# Shaping a minibinder for ATP synthase subunit delta

Our starting design is a 65-residue minibinder with one short strand and two helices. Its strand pairs with a strand of the target, ATP synthase subunit delta from Mycoplasmatota, while its helices lie across the neighbouring surface.

Target sequence: MDTNIMGFARALVDLAHEEDKVHLFYDNLKVVFDLVKENQDLMSLMNSQVLSKNQKHEIIDVVFKDHLTQTIVDFLKVVIDNREFFHIKSIIKKFFRMIEEEEHTIFINVVSAHELNDDQKAQLVEKLHKKFASQVKILYQTDPSLIAGIRIQSNDLLIDNSIDGKLKLLKHQLRTFSKEN

Starting binder: MRRFKLEPTPEPQAIIRKLEELEIQYDNGSGGERERAFRQMMRNLNMLRQRTFEQRLDFLDKLEL

Predicted complex (target, then binder):
């Protein structure tokens, strides 16, 4: 077992508790995990011997600065400086597992095309609590690229009936209307 | 990781096809025709959103974990 993965994950857990921002760290690291999973070019650049540490840091800033708290941005740079970014997905997964075990809680992201009302949220909470043996905490997000449906995901589960923008004119009109109102 | 990507059932599929037809009418129309097509698109979109939410609840009832 790679002790560096455990060490970095433990440091994240400790920082999250010290700053009292466990939920924020979980959300931020989910963003990082999803991006690196989908983007092999980013992984190749961060593991490259051609780029300097400063160049790698600049890329991290461009990609993540507006999406992550500074503590997480700085953590990523530390992982890069230690030449362990190849393990970043495993580090993040270990962090998720440690937090969920610690809180006896399953964190679920619910992504929808439009903001769900309180009745819809209550129905989702009821159904999800019945299906999971643990406590459930739900993070609600909207995604303007979707026109209908929802995506429910946790560390271990993805259920997706979302419908995205093959209806190009409708999607454009909905974005324009939503921003004005 | 268990992954479920759900295809729309027959009713949401019919609404999607109606939305596609309305988008063509919007694209080819002008003035009042576009406004009428847009209003019908919004009505069908609201129905689509409600039906897909109901399907998610029904799927969760049937899901075995």
């Amino acid at each position: 077992m790679d002790t560096n993965i455990m060490g970095f994950a433990r440091a994240l857990v400790d920082l999250a508790h010290e700053e009292d921002k466990v939920h924020l760290f979980y959300d931020n690291l989910k963003v990082v995990f999803d991006l690196v999973k989908e983007n092999q070019d980013l992984m190749s650049l961060m593991n490259s011997q051609v780029l300097s540490k400063n160049q790698k840091h600049e890329i991290i800033d461009v990609v993540f600065k507006d999406h992550l708290t500074q503590t997480i941005v700085d953590f990523l740079k530390v992982v890069i400086d230690n030449r362990e970014f190849f393990h970043i997905k495993s580090i993040i997964k270990k962090f998720f597992r440690m937090i969920e075990e610690e809180e006896h809680t399953i964190f679920i992201n619910v992504v929808s095309a439009h903001e769900l009302n309180d009745d819809q949220k209550a129905q989702l909470v009821e159904k999800l609590h019945k299906k999971f043996a643990s406590q459930v905490k739900i993070l609600y997000q909207t995604d303007p690229s979707l026109i209908a449906g929802i995506r429910i995901q946790s560390n271990d589960l993805l259920i997706d009936n979302s419908i995205d923008g093959k209806l190009k004119l409708l999607k454009h009109q909905l974005r324009t209307f939503s921003k004005e109102n | 990781m268990r992954r479920f990507k759900l295809e729309p059932t027959p009713e949401p599929q019919a609404i999607i096809r109606k939305l596609e037809e309305l988008e063509i009418q919007y694209d080819n129309g002008s003035g009042g025709e576009r406004e009428r097509a847009f209003r019908q698109m919004m009505r069908n979109l609201n129905m689509l959103r409600q039906r897909t939410f109901e399907q998610r609840l029904d799927f969760l009832d049937k899901l075995e974990l």

Every structure and binding effect here is computed rather than measured. All mutations are in the binder, and residues numbered above 100 belong to the target. Each variant is built on, and compared with, the best design so far, called the reference.

## The two helices

Q: P12, in the first helix, makes no lasting target contact. Does P to M at position 12 raise affinity?

A: Yes, predicted affinity improves, and this variant becomes the reference. M12 has no lasting contact either, so its own contacts cannot explain the gain. Elsewhere, L6 adds a backbone hydrogen bond with target S162.

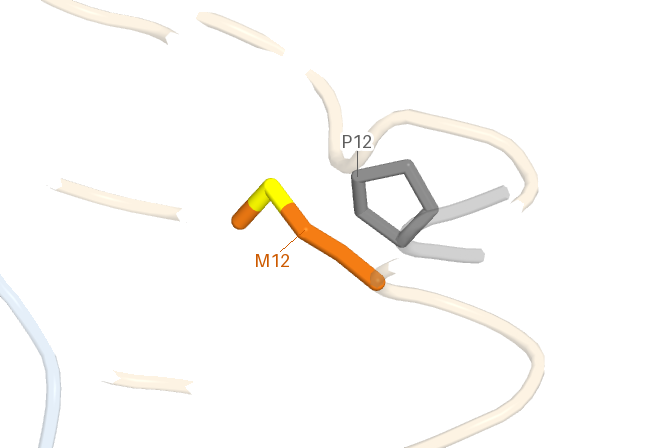
P to M at position 12, with the old side chain gray and the new orange; target residues, blue in other close-ups, are too distant to appear. Dashes in these pictures mark polar contacts in a single prediction; some don't hold up in repeat predictions, and the text doesn't count them.

Q: In the second helix, L48 touches target A148, R49 meets H114, I147 and A148, and R56 meets I150, I152 and N161. After L to I at position 48, R to K at position 49 and R to H at position 56, does binding go down?

A: No, predicted binding goes up, and all three mutations enter the reference. I48 adds I163, K49 keeps only H114, and H56 adds I159 and a hydrogen bond to N161. Better nonpolar packing may be the reason.

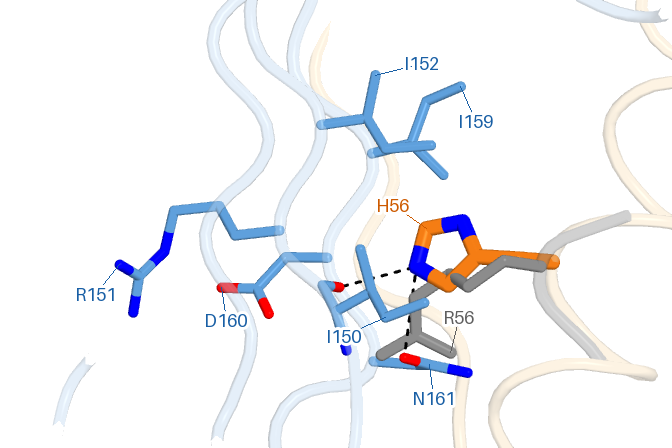
R to H at position 56, among target I150, I152, I159 and N161.

## The strand and the helices beside it

Q: F4 rests against target L157 and I159, L19 against L167, and K49 against H114. Do F to H at position 4, L to I at position 19 and K to R at position 49 loosen the hold?

A: No, the modelled hold is about the same, and the reference stays. H4 loses L157 but preserves the strand's backbone hydrogen bonds, I19 keeps L167, and R49 regains I147 and A148. Losses and gains may cancel.

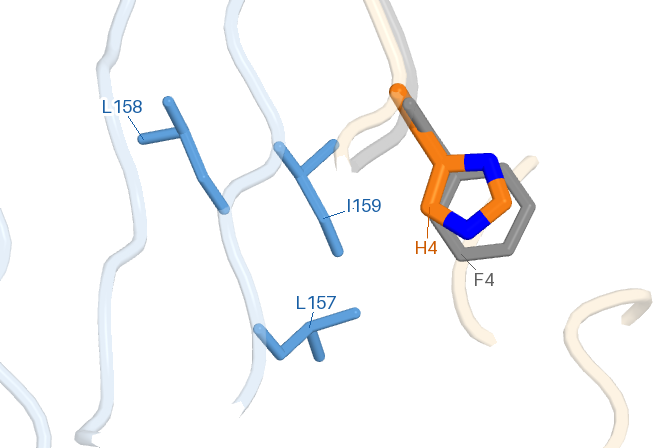
F to H at position 4, beside target L157, L158 and I159.

Q: L19 touches target L167, and I48 touches A148 and I163. Do L to I at position 19 and I to Q at position 48 damage the interface?

A: Yes, binding is predicted to suffer, although I19 adds L170 and Q48 keeps both neighbours. A polar amide probably suits this nonpolar patch poorly, though neither mutation is tested alone.

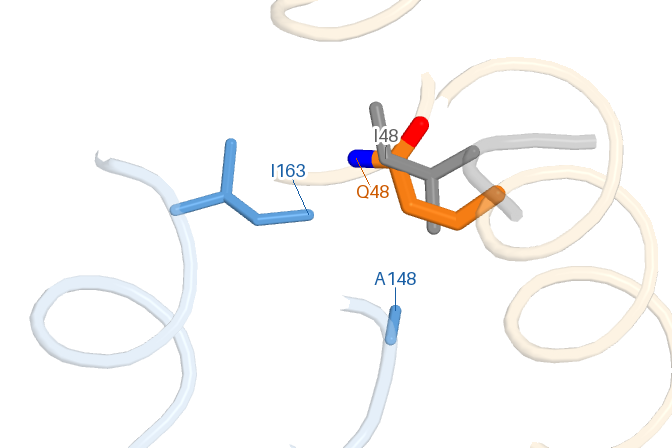
I to Q at position 48, beside target A148 and I163.

Q: K5 forms a salt bridge with target D160. Does K to R at position 5 weaken or strengthen the grip?

A: Neither, the computed grip is essentially unchanged, so lysine stays. R5 keeps the bridge and reaches N161 and the S162 backbone. Either positive side chain seems adequate.

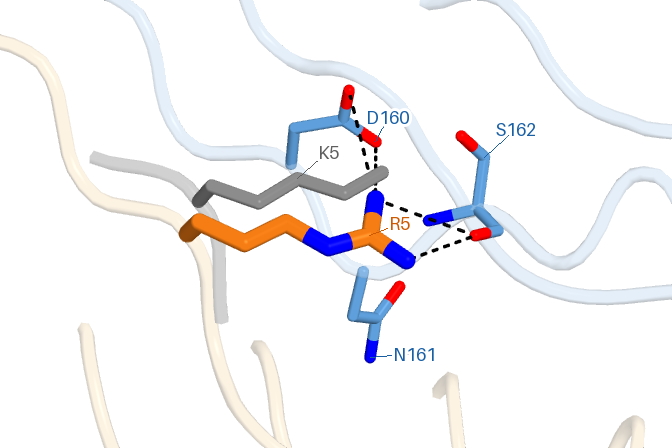
K to R at position 5, with target D160, N161 and S162.

## Against the target's helices

Q: Y26 leans on target Q173, while D27 has no stable partner. Do Y to Q at position 26 and D to S at position 27 improve affinity?

A: No, predicted affinity falls sharply, and the binder cannot be placed reliably. Losing the broad aromatic ring may matter, but so may losing the aspartate.

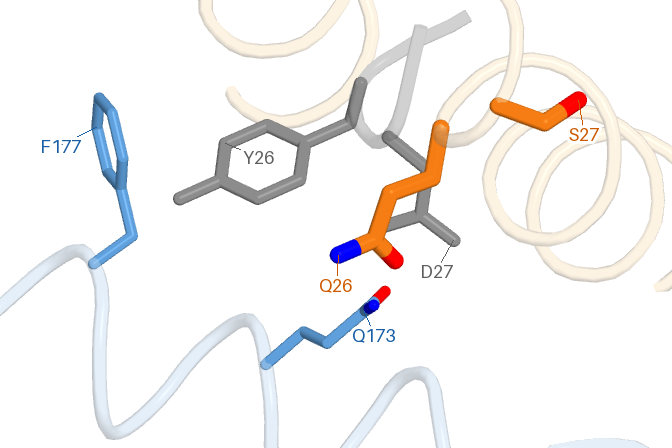
Y to Q at position 26 and D to S at position 27, overlaid on the reference pose near target Q173 and F177.

Q: R2 pairs through its backbone with target D156 and L158, K5 bridges to D160, and L60 lies against K127 and L128. After R to K at position 2, K to I at position 5 and L to A at position 60, does binding drop?

A: Yes, predicted binding drops. K2 preserves the pairing, but I5 loses the salt bridge and little A60 no longer reaches L128. Either loss could be responsible.

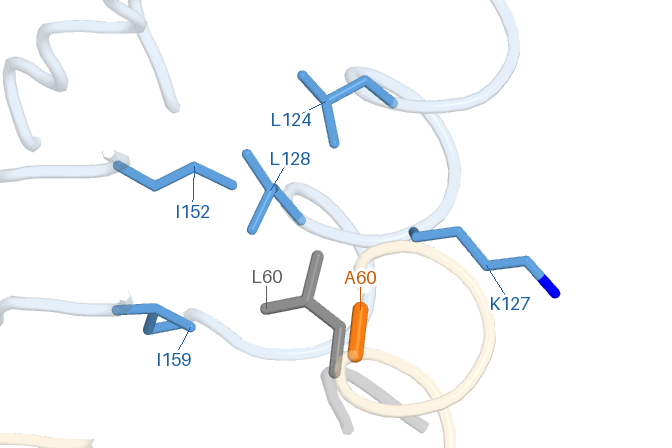
L to A at position 60, near target L124, K127, L128 and I152.

Q: F53 covers target Q120, Q123 and I150, and D61 forms a salt bridge with K127. Do F to G at position 53 and D to H at position 61 reduce the hold?

A: Yes, the predicted hold is far weaker, with no dependable bound arrangement. Glycine removes a ring and tends to destabilize helices, while histidine removes a negative charge; both could contribute.

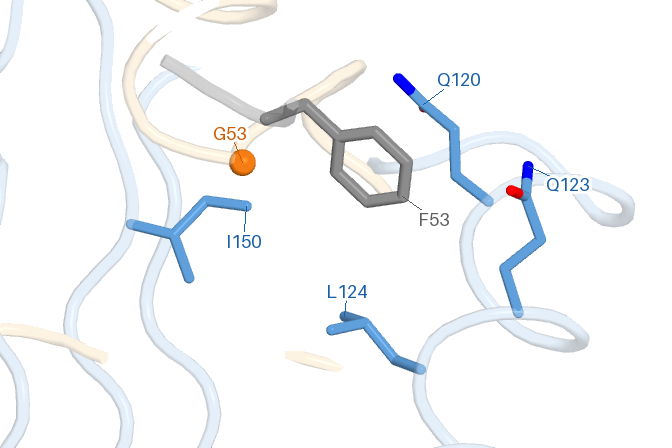
F to G at position 53, overlaid on the reference pose by target Q120, Q123, L124 and I150.

## The target's strands and their flanks

Q: H56 nestles among target I150, I152 and I159 and hydrogen-bonds to N161 and the I150 backbone. Does H to Y at position 56 harm the interface?

A: No, binding is expected to hold about level, and histidine stays. Y56 keeps those neighbours and bonds to the backbone of I150, D160 and N161, suggesting room for either ring.

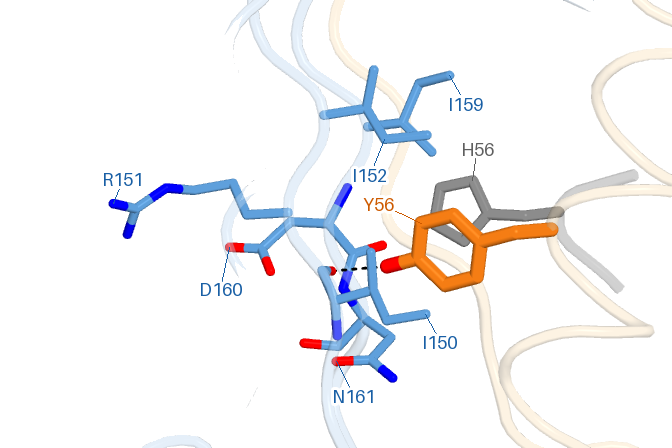
H to Y at position 56, among target I150, I152, I159, D160 and N161.

Q: M41 touches target L170, and L60 touches K127 and L128. Do M to H at position 41 and L to K at position 60 weaken or strengthen the grip?

A: They greatly weaken the predicted grip, leaving the binder's placement uncertain. Both bring polarity to leucine contacts, and K60 may also be repelled by target K127.

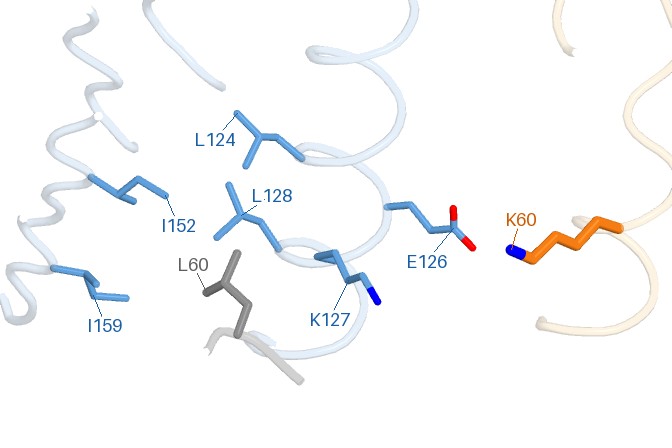
L to K at position 60, overlaid on the reference pose near target L124, K127 and L128.

Q: E23 touches target L169 and hydrogen-bonds to the L170 backbone. Does E to A at position 23 increase affinity?

A: No, computed affinity is about the same, and the reference stands. A23 only grazes L170, so the glutamate's contacts appear dispensable.

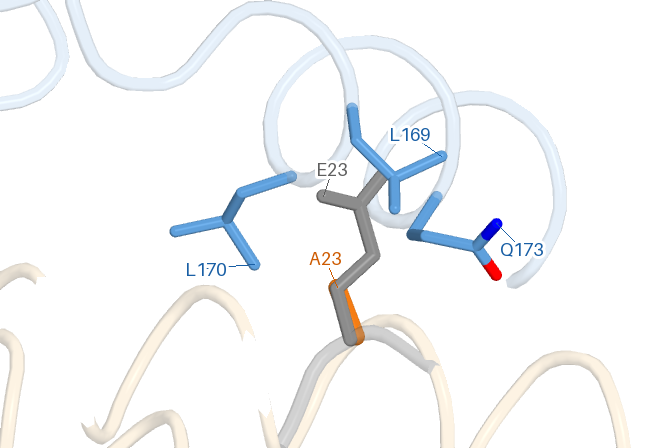
E to A at position 23, beside target L169, L170 and Q173.

Q: L57 sits against target Q123, L124 and K127. After L to E at position 57, does binding go down?

A: Yes, predicted binding falls steeply, and no trustworthy pose emerges. Burying a charge against L124 probably costs more than any attraction to K127 repays.

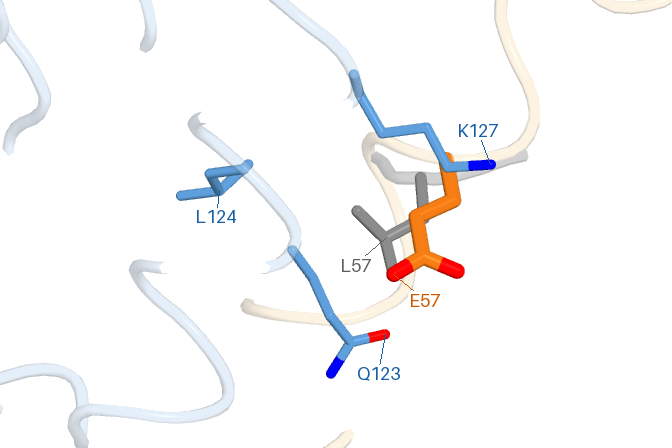
L to E at position 57, overlaid on the reference pose against target Q123, L124 and K127.

Q: Recall that H56 touches three target isoleucines and bonds to N161. Does going back, H to R at position 56, loosen the hold?

A: Yes, the modelled hold is much weaker. R56 still bonds to the I150 backbone, but loses its packing against I150 and I159 and its hydrogen bond to N161. This largely nonpolar site seems to disfavor a long, charged side chain.

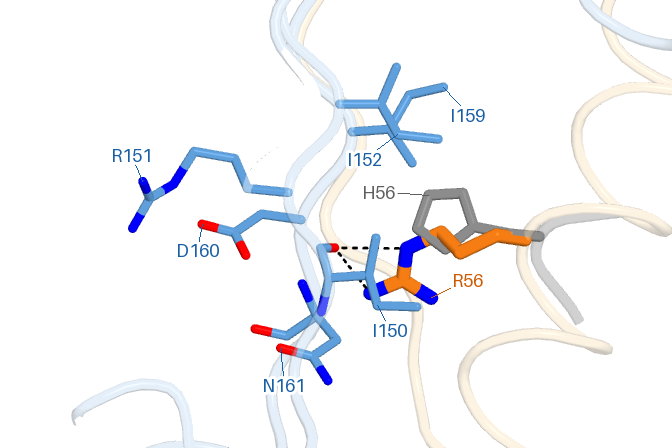
H to R at position 56, among target I150, I152, I159 and N161.

Q: E23 meets target L169 and L170, K49 meets H114, and F53 spans Q120, Q123 and I150. Do E to H at position 23, K to Q at position 49 and F to T at position 53 damage the interface?

A: Yes, predicted binding suffers. H23 gains a hydrogen bond to Q173, but Q49 merely brushes the surface and T53 retains only Q120. Thinner packing along the second helix is a plausible cause.

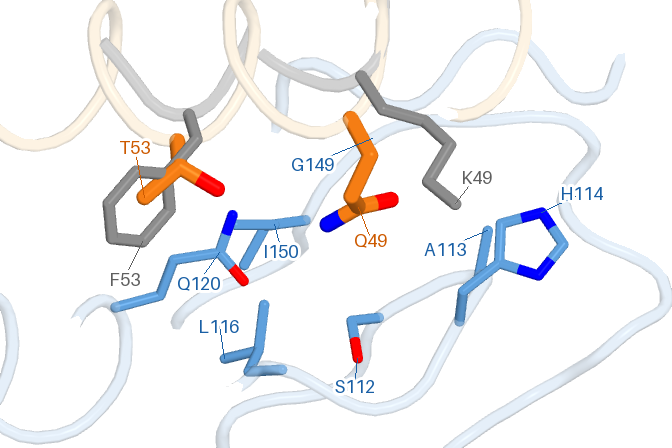
K to Q at position 49 and F to T at position 53, near target H114, Q120 and I150.

## Around the paired strands

Q: L6, just past the binder's strand, touches target I159 and N161, while R34 has no regular contact. Do L to M at position 6 and R to K at position 34 weaken or strengthen the grip?

A: They weaken the computed grip. M6 keeps N161 and the backbone bond with D160 but loses I159, and K34 remains unengaged. Branched leucine may fit better, although an effect of K34 cannot be excluded.

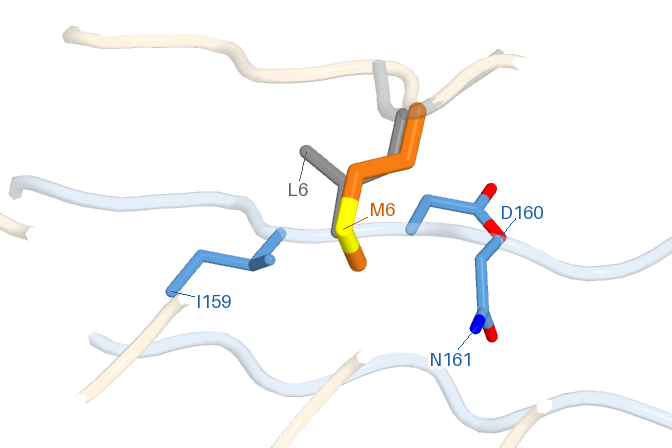
L to M at position 6, beside target I159, D160 and N161.

Q: E23 contacts target L169 and L170, and H56 contacts N161 and the isoleucine cluster. Do E to A at position 23 and H to M at position 56 raise affinity?

A: Yes, predicted affinity improves, and both enter the reference. A23 rests on L169 and L170, its backbone bonding to Q173. M56 touches I150, I152 and I159 without histidine's hydrogen bonds. Since alanine alone changes little, methionine's flexible, nonpolar fit probably supplies the gain, perhaps in concert with A23.

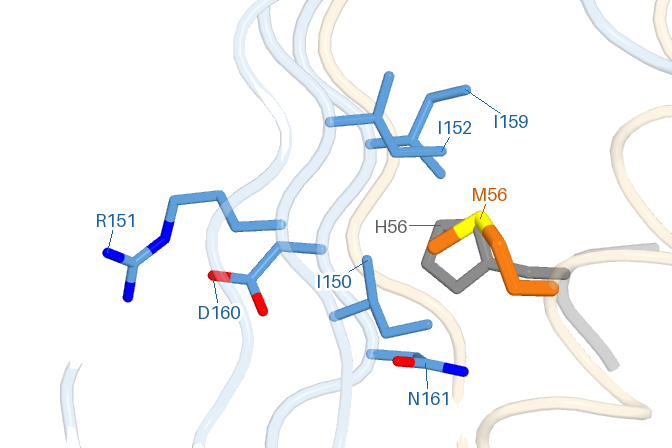
H to M at position 56, among target I150, I152 and I159.

Q: R3 lies against target L158. After R to K at position 3, does binding decline?

A: No, predicted binding stays about level, and arginine remains. K3 also touches L158, presumably because both side chains offer a similar hydrocarbon stem.

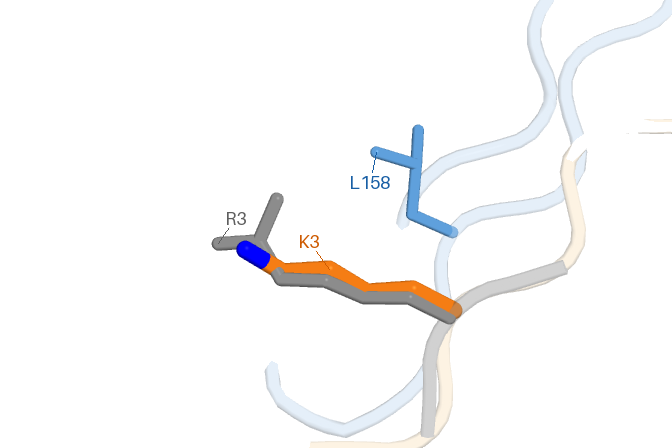
R to K at position 3, beside target L158.

## The whole interface

The best design, predicted to bind far better than the start, carries M12, A23, I48, K49 and M56.

Final binder: MRRFKLEPTPEMQAIIRKLEELAIQYDNGSGGERERAFRQMMRNLNMIKQRTFEQMLDFLDKLEL

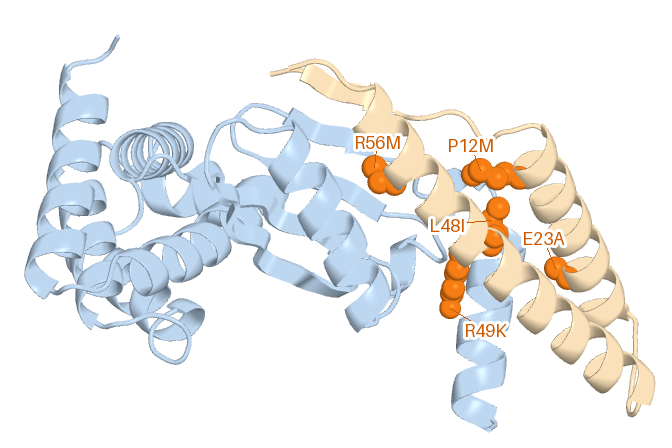
The final complex, with the target pale blue, the binder pale orange and side chains that differ from the start as orange spheres.

What does this target want? The predictions favor a strand paired with target D156 to D160, with lysine or arginine at position 5 and probably leucine at 6. On the second helix, they favor an uncharged side chain at 56 against the target's isoleucines, with methionine in the best design, and leucine at 57.

Combined mutations suggest, less firmly, keeping nonpolar side chains at 41, 48 and 60, aromatic rings at 26 and 53, and an acid at 61 facing target K127. Position 3 accepts lysine, and position 23 can be small. Above all, the predictions argue against arginine at 56 and glutamate at 57, and more broadly against shrinking the second helix's nonpolar face or adding charge to it.